# Nanobody mutations against a putative quinol monooxygenase

A site that mixes oily and charged side chains poses a chemical problem: a binder must cover the hydrophobic surface without stranding polar groups away from water. This site, on a putative quinol monooxygenase from Paenibacillaceae, spanned helices and strands and placed acidic residues among aliphatic and aromatic ones. All structures and binding effects here were computed, and no binder was made or assayed.

Target sequence: MIIIHADLNVLPDKKEAFLEAVKPLIRASQAEKGCIRYTLMHEVGEEKLIYTFVEEWEDQAALDFHNATDHFITFDKLVPSLTSGKTMKVLTTTDTK

Starting nanobody: QVQLVESGGGLVQPGGRLRLSCAASGFAFSFFYMQWYRQSPGTERELVAAISGSGARIDYGDSVKGRFTISRDNAKTTVYLEMNSLKPEDTATYYCSAFLSFFKYWGRGTQVTVSS

Backbone model:
């Protein structure tokens, strides 16, 4: 299983646009065959607009497929205009359901 | 620090061959799509070839299909472009790129010149 935490620092004046744009991405990504989890999270009490994609993929083939989908590519093209920074952590585990 | 360092460019005659390398560091290379782009003066960058993290998905631009081969070595964190049957229209700066989940990195480029 591959786990991705992608932190996006959302521009204050783009918060609504970002949250609306992310909804079709999440819905379509959750429907992908190798997707275990695809959610957007925000820390309770955090004042900065840092949103975290928490992604869980069965294997590398599932992740490769996701990054080539139209729903991902469409959203990814918007990211530079909606965010001021981003960081990512990638983890692997042998534990799967 | 993320680094992508291209090498192997140069001057070659039409019909010749070259092998480009891109040495990568500072990121989880095996999860990333690796790509080669090229750009001639006055044009936009064009995708030449792409290879998925696993190596199972490979794509080529129409103008290079059958002549160029992309490959990767995840243990050496390096991606390669074997260029055969080179033509003058392949003359460009070739860029290595890495892509995963909203993150894209670029190398500085290496020049390939095909001229008689």
């Amino acid at each position: 299983m591959i786990i991705i935490h992608a932190d996006l620092n959302v521009l204050p004046d783009k918060k609504e646009a970002f949250l609306e744009a992310v909804k079709p991405l999440i819905r379509a990504s959750q429907a992908e065959k190798g997707c275990i989890r695809y959610t957007l999270m925000h820390e309770v009490g955090e004042e900065k607009l840092i949103y975290t994609f928490v992604e869980e993929w069965e294997d590398q083939a599932a992740l490769d497929f996701h990054n080539a989908t139209d729903h991902f590519i469409t959203f990814d093209k918007l990211v530079p205009s909606l965010t001021s920074g981003k960081t990512m952590k990638v983890l692997t585990t042998t534990d799967t359901k | 620090q993320v680094q992508l360092v291209e090498s192997g460019g140069g001057l070659v005659q039409p019909g010749g061959r070259l092998r480009l390398s891109c040495a990568a560091s500072g990121f989880a290379f095996s999860f990333f799509y690796m790509q080669w782009y090229r750009q001639s003066p006055g044009t936009e960058r064009e995708l030449v070839a792409a290879i998925s993290g696993s190596g199972a998905r490979i794509d080529y631009g129409d103008s290079v299909k059958g002549r160029f081969t992309i490959s990767r070595d995840n243990a050496k964190t390096t991606v390669y472009l074997e260029m055969n049957s080179l033509k003058p229209e392949d003359t460009a700066t070739y860029y290595c790129s890495a892509f995963l989940s909203f993150f894209k990195y670029w190398g500085r480029g290496t020049q390939v010149t095909v001229s008689s």

Numbering is sequential along each chain, not by an antibody scheme. In the starting model, the nanobody's CDR1 reached target I2, V90 and T92, CDR2 hydrogen-bonded to target D64, and CDR3 lay between the helices and strands. All mutations were in the nanobody. Each mutant was built on and compared with the reference, the best design up to that point.

## F31L, F99K and S101D

This mutant was predicted to strengthen binding and became the reference. In CDR3, F99 had rested against target N67 and F72, whereas K99 formed a salt bridge with target D76. That charge pair was a plausible source of the gain, although no mutation was isolated. Binder F102 also reached target L8.

The other changes looked less helpful. L31 kept target I2 but lost V90, T92 and a backbone hydrogen bond to Q60. D101 gave up a backbone hydrogen bond to target N67 and sat near the like-charged E55.

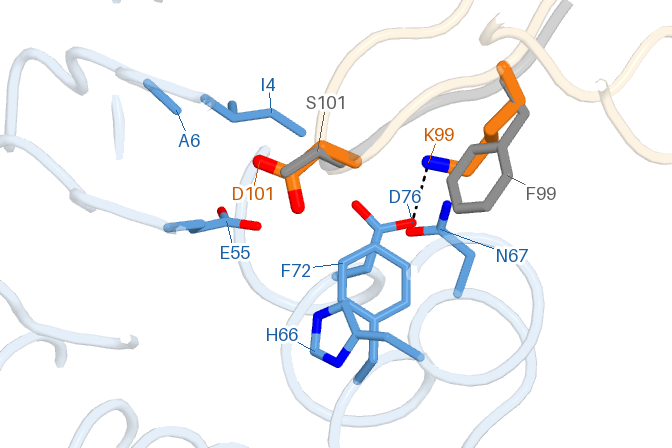
S101D and F99K near target E55, N67, F72 and D76, with old side chains in gray, new ones in orange and target residues in blue. The close-ups each come from a single predicted structure, whose polar contacts are dashed; the text goes by what most predictions agree on, which may be fewer bonds.

## G53L

Predicted binding was essentially unchanged, and the reference stayed. G53 in CDR2 had only grazed target Q60 and D64. Leucine lay against both and against L63, with a backbone hydrogen bond to D64. There was evidently room for a side chain, but the added contact brought no clear benefit.

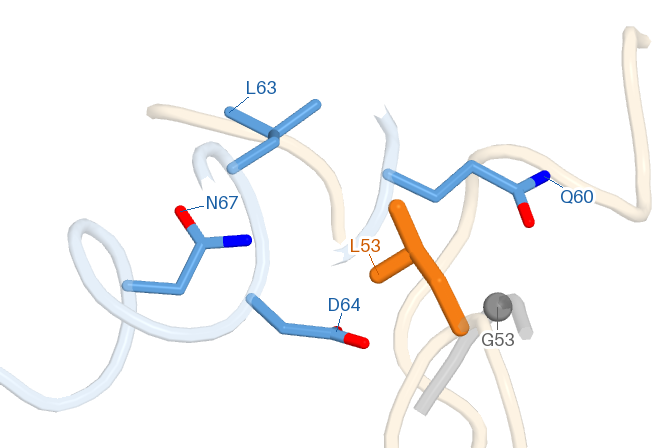
G53L beside target Q60, L63, D64 and N67.

## F32Y

Adding a hydroxyl to this CDR1 ring left predicted binding about the same, and it was not kept. Either ring only brushed target M88. Elsewhere, small gains with target Q60, D64 and N67 accompanied the loss of contact between binder F102 and target L8.

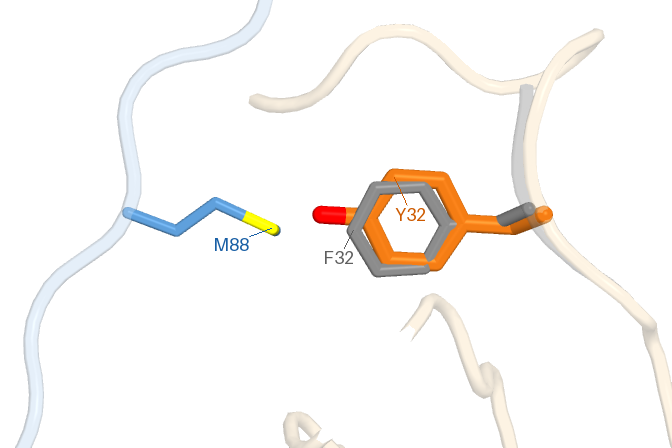
F32Y next to target M88.

## S30D, G53E and R57S

Together these were predicted to weaken binding and were dropped. E53 met target Q60 but put a carboxylate near target D64, and binder S54 lost its hydrogen bond to that aspartate, suggesting a cost from repulsion. S57 lacked the arginine's contact with target A68, while D30, like serine, scarcely reached Q60. Binder L31 and F102 also lost target I2 and A6, respectively.

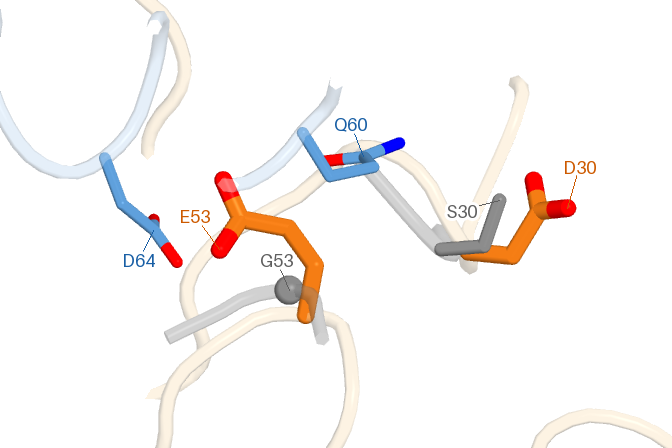
G53E and S30D near target Q60 and D64.

## G53H and F103Y

A large weakening of binding was predicted, and neither mutation was retained. H53 touched target Q60 and hydrogen-bonded to D64, but the bond from binder S54 to D64 disappeared, as did the contact of binder L31 with target I2. In CDR3, Y103 kept target K86, T87 and M88 while losing A6. A hydroxyl may have suited that nonpolar spot poorly, though the two effects could not be separated.

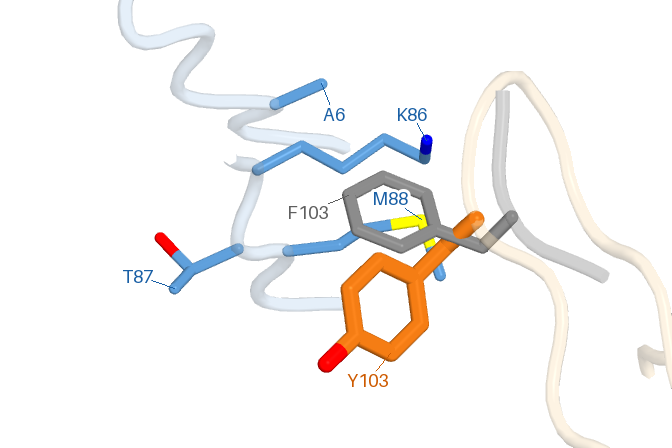
F103Y with target A6, K86, T87 and M88.

## F32Y, L100R and F102H

This combination was predicted to weaken binding severely and was discarded. No reliable complex emerged, so only the old contacts offered clues. L100 had lain against target L63 and M88, and F102 had filled a pocket formed by target A6, L8, F53, F72, F75, D76 and V79. A charge and a polar ring probably fitted these largely hydrophobic surroundings badly.

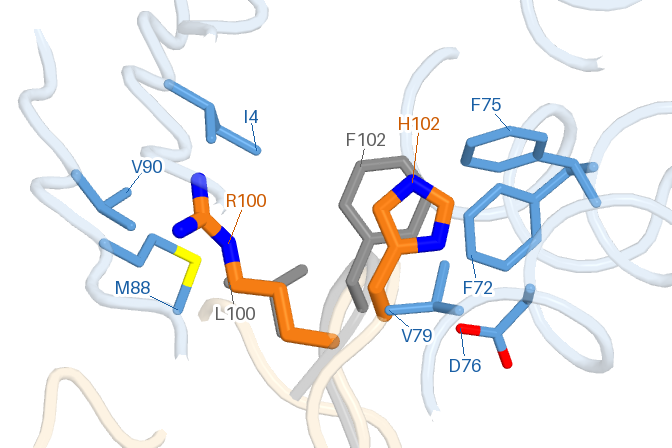
F102H and L100R, laid onto the earlier design's pose, among target I4, F72, F75, V79 and M88.

## F32Y and L100P

The pair was predicted to weaken binding sharply and was set aside. Its placement on the target could not be modelled with confidence. Because F32Y alone had been neutral, L100P was the likelier cause. Proline lacks leucine's reach toward target L63 and M88, and its constrained backbone may have distorted CDR3.

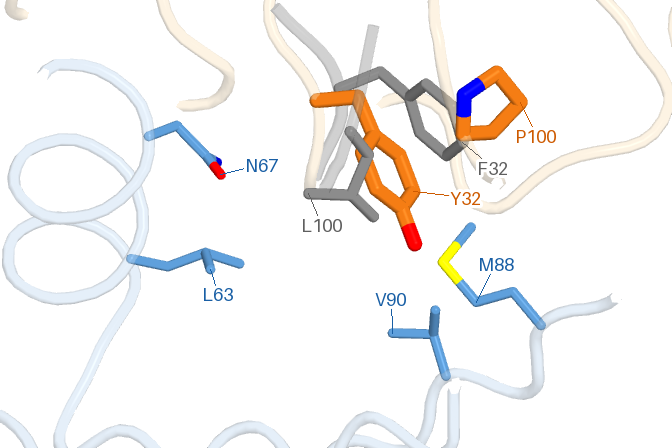
L100P and F32Y, laid onto the earlier design's pose, near target L63, N67, M88 and V90.

## S52G, F102L and F103L

Binding was predicted to weaken, so the reference stood. L102 kept its backbone hydrogen bond to target K86 but no longer reached A6, F53 or V79, and L103 held only target M88. The smaller side chains apparently left the site underfilled. G52 had little contact with target D64, and binder S54 lost its hydrogen bond there. These losses came alongside new contacts from binder L31 to target Q60 and from D101 to target I4 and N67.

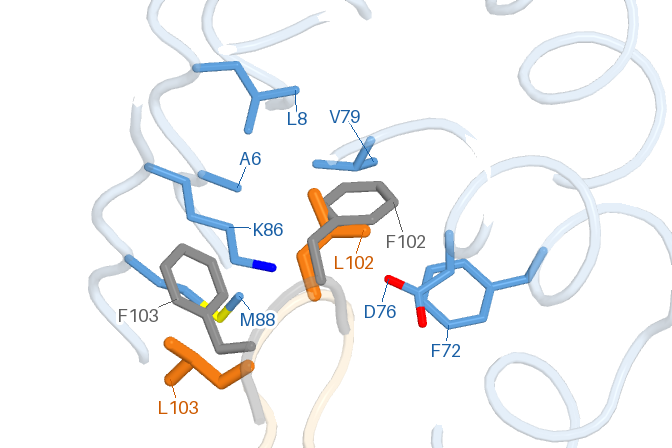
F102L and F103L with target A6, L8, F72, V79, K86 and M88.

## Y33S

This single CDR1 mutation was predicted to strengthen binding and was carried into the reference. Although Y33 had touched target D64 and N67 in the starting model, it made no persistent contact in the preceding reference, and neither did serine. The contacts did not explain the gain.

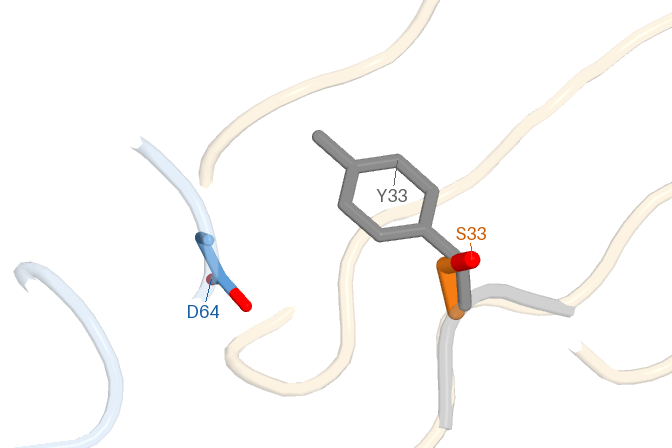
Y33S near target D64.

## S52I, L100A and F103V

These mutations were predicted to weaken binding greatly and were not adopted. I52 still touched target D64 but could not supply serine's hydrogen bond. A100 lost target L63 and V90 and hardly met M88, while V103 kept M88 without A6, K86 or T87. Both polar pairing and hydrophobic coverage had shrunk, and either may have mattered.

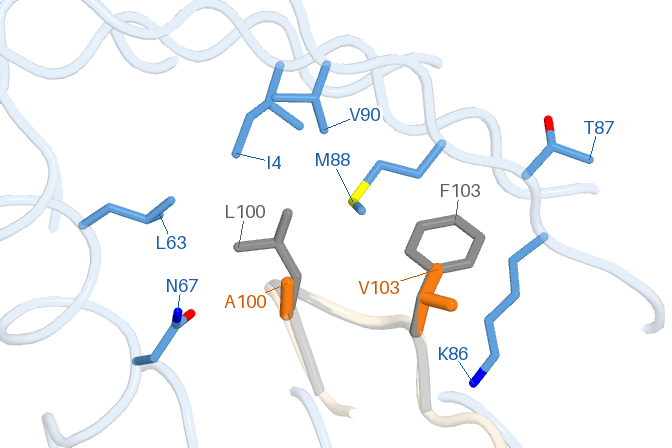
F103V and L100A with target L63, K86, T87, M88 and V90.

## G53L and F103M

Stronger binding was predicted for this pair, which became the reference. L53 again covered target Q60, L63 and D64. M103 lost target A6 but kept K86, T87 and M88, perhaps because its long, flexible chain could follow the strand. Binder L31 gained target Q60, while S52 sat less closely against D64.

G53L had been neutral alone, but that was before Y33S, and F103M was never tried alone. The credit therefore belonged to the pair.

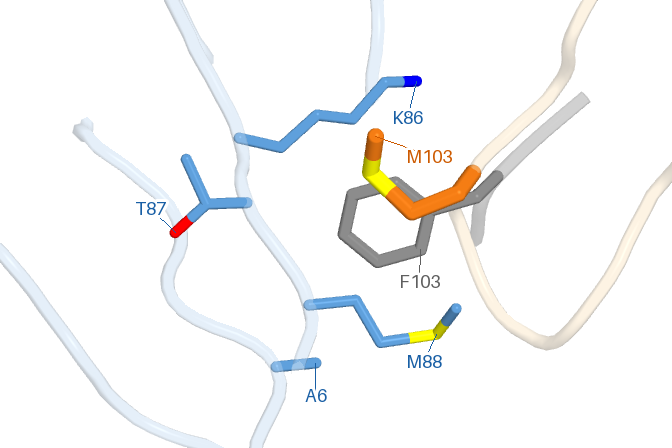
F103M along target A6, K86, T87 and M88.

## F32P, S52G and R57T

The mutant was predicted to weaken binding substantially and was rejected. G52 lost the hydrogen bond to target D64, T57 lost target A68, and P32 left target M88 and only skimmed D64. Binder L31 came away from target I2, Q60 and V90 as binder F29 moved onto I2 and Q60, suggesting that proline had rearranged CDR1.

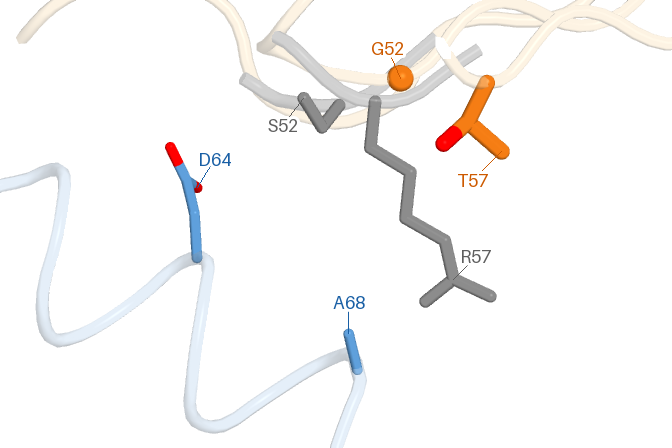
R57T and S52G near target D64 and A68.

## L31I, L53S and K99Q

Predicted binding weakened markedly, and the reference was kept. L31 had by then spanned target I2, Q60, V90 and T92, but the β-branched I31 reached only V90. S53 lost target L63 and hydrogen-bonded to Q60 and D64, while binder S52 lost its own bond to D64. Q99 reduced the salt bridge with target D76 to a neutral hydrogen bond, and binder F102 lost contact with D76. The new hydrogen bonds apparently did not repay these losses.

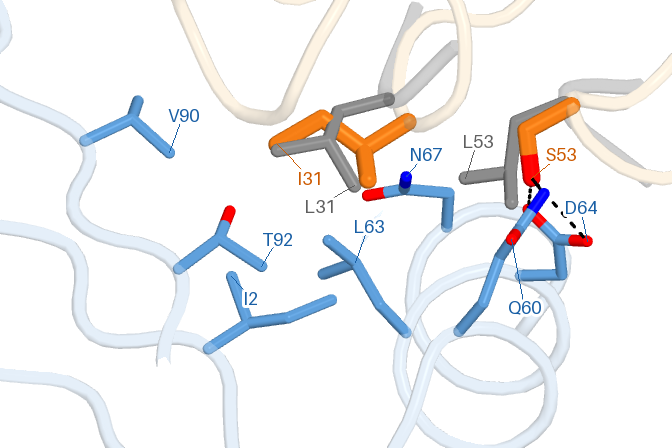
L31I and L53S with target I2, Q60, L63, D64, V90 and T92.

## K99R

Arginine was predicted to weaken binding, so lysine stayed. Both formed the salt bridge with target D76, leaving the difference unexplained by the contacts. Positive charge alone did not make the two interchangeable.

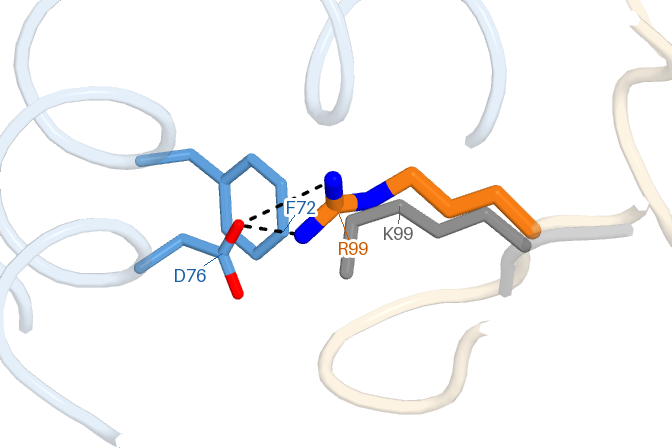
K99R beside target F72 and D76.

## L31F, R57K and F102L

This set was predicted to weaken binding considerably and went no further. F31 touched the same target residues as leucine, and K57 only brushed target A68. L102 kept much of the pocket but lost target A6 and V79, as it had before. Incomplete filling was again a plausible cause, though not an isolated one.

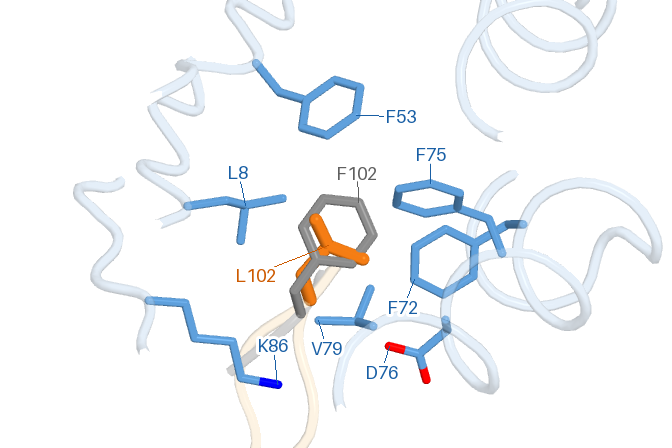
F102L among target L8, F53, F72, F75, D76, V79 and K86.

## D101N

The amide made no appreciable difference to predicted binding, and D101 remained. N101 replaced the like-charge approach to target E55 with a hydrogen bond. The apparent clash may therefore have cost little.

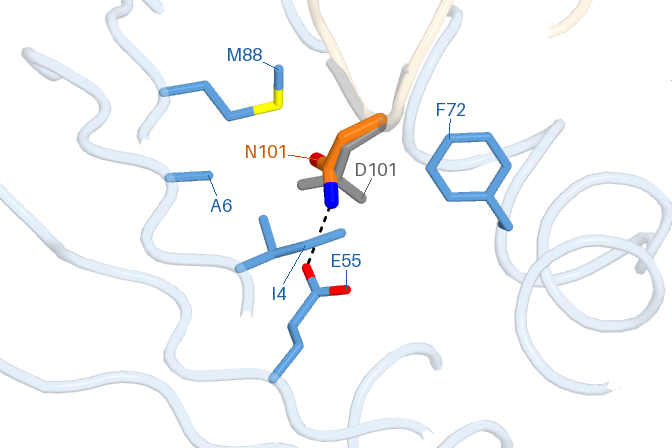
D101N with target I4, A6, E55, F72 and M88.

## R57I, D101V and F102D

Much weaker binding was predicted, and the mutant was discarded. It yielded no trustworthy binding geometry. D102 would have placed a carboxylate in the hydrophobic pocket and near target D76, the most obvious liability. I57 and V101, replacing residues beside target A68 and E55, may also have contributed.

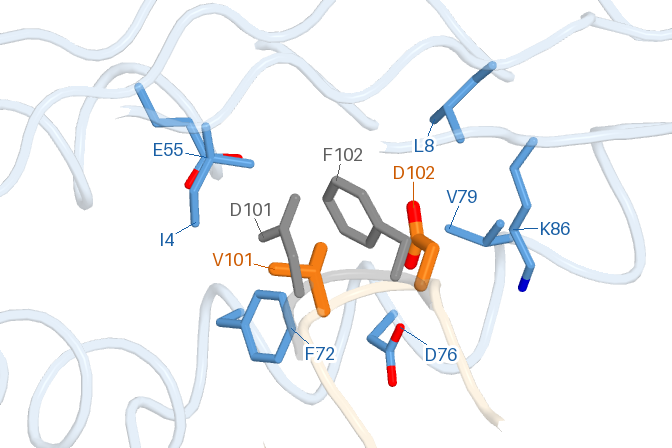
F102D and D101V, laid onto the earlier design's pose, near target L8, E55, F72, D76 and V79.

## L31Y, D101W and F102W

These larger aromatics were predicted to weaken binding strongly and were not kept. Y31 preserved leucine's contacts, but CDR3 rearranged. W101 took over much of the pocket and hydrogen-bonded to target D76. W102 shifted toward target T87 and M88, losing its backbone hydrogen bond to K86. Binder M103 lost target K86 and T87, and L100 lost target L63. Despite added contacts at target Q60 and D64, the extra bulk seemed to displace a better arrangement.

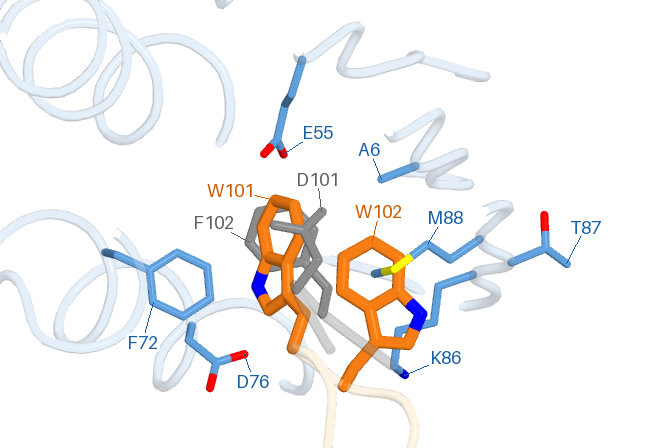
F102W and D101W with target A6, F72, D76, K86, T87 and M88.

## F32Y

On this reference too, tyrosine left predicted binding much as it was and was not adopted. Y32 touched target M88 more lightly than F32 had, while binder D101 gained target I4.

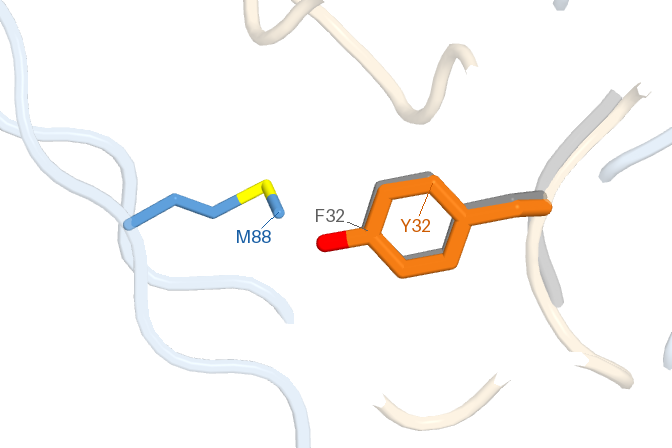
F32Y beside target M88.

## The resulting design

The best design carried F31L, Y33S, G53L, F99K, S101D and F103M. It was predicted to bind far more strongly than the starting nanobody, although confidence in its modelled interface was only moderate.

Final nanobody: QVQLVESGGGLVQPGGRLRLSCAASGFAFSLFSMQWYRQSPGTERELVAAISLSGARIDYGDSVKGRFTISRDNAKTTVYLEMNSLKPEDTATYYCSAKLDFMKYWGRGTQVTVSS

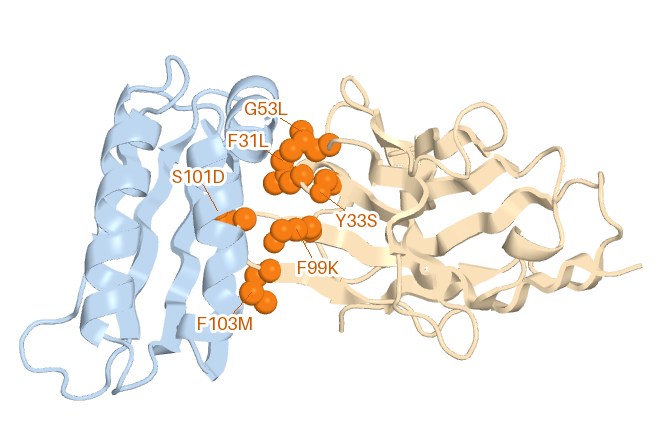
The whole final complex, with the target in pale blue, the binder in pale orange and side chains that differ from the start as orange spheres.

## What the predictions favored

The predictions favored a hydrophobic CDR3 at the center of the interface. Binder F102 filled the pocket lined by target A6, L8, F53, F72, F75 and V79, with its backbone bonded to K86. Binder L100 covered target I4, L63, M88 and V90, and M103 followed target K86 to M88. Every mutant that replaced L100 or F102 fared worse, though always with other mutations present.

Around this center, the models favored lysine over arginine at binder position 99, opposite target D76, and serines at 52 and 54 to hydrogen-bond with target D64. Binder L31 and L53 supplied nonpolar cover around target I2, Q60 and L63, R57 met target A68, and serine was preferred to tyrosine at 33. Binder position 32 accepted phenylalanine or tyrosine, and 101 accepted aspartate or asparagine.

Mostly on the evidence of combined mutations, the predictions argued against charged or polar side chains at binder positions 100 and 102, shrinking the hydrophobic residues at 100, 102 and 103, paired tryptophans at 101 and 102, proline at 32 or 100, and an acid facing target D64.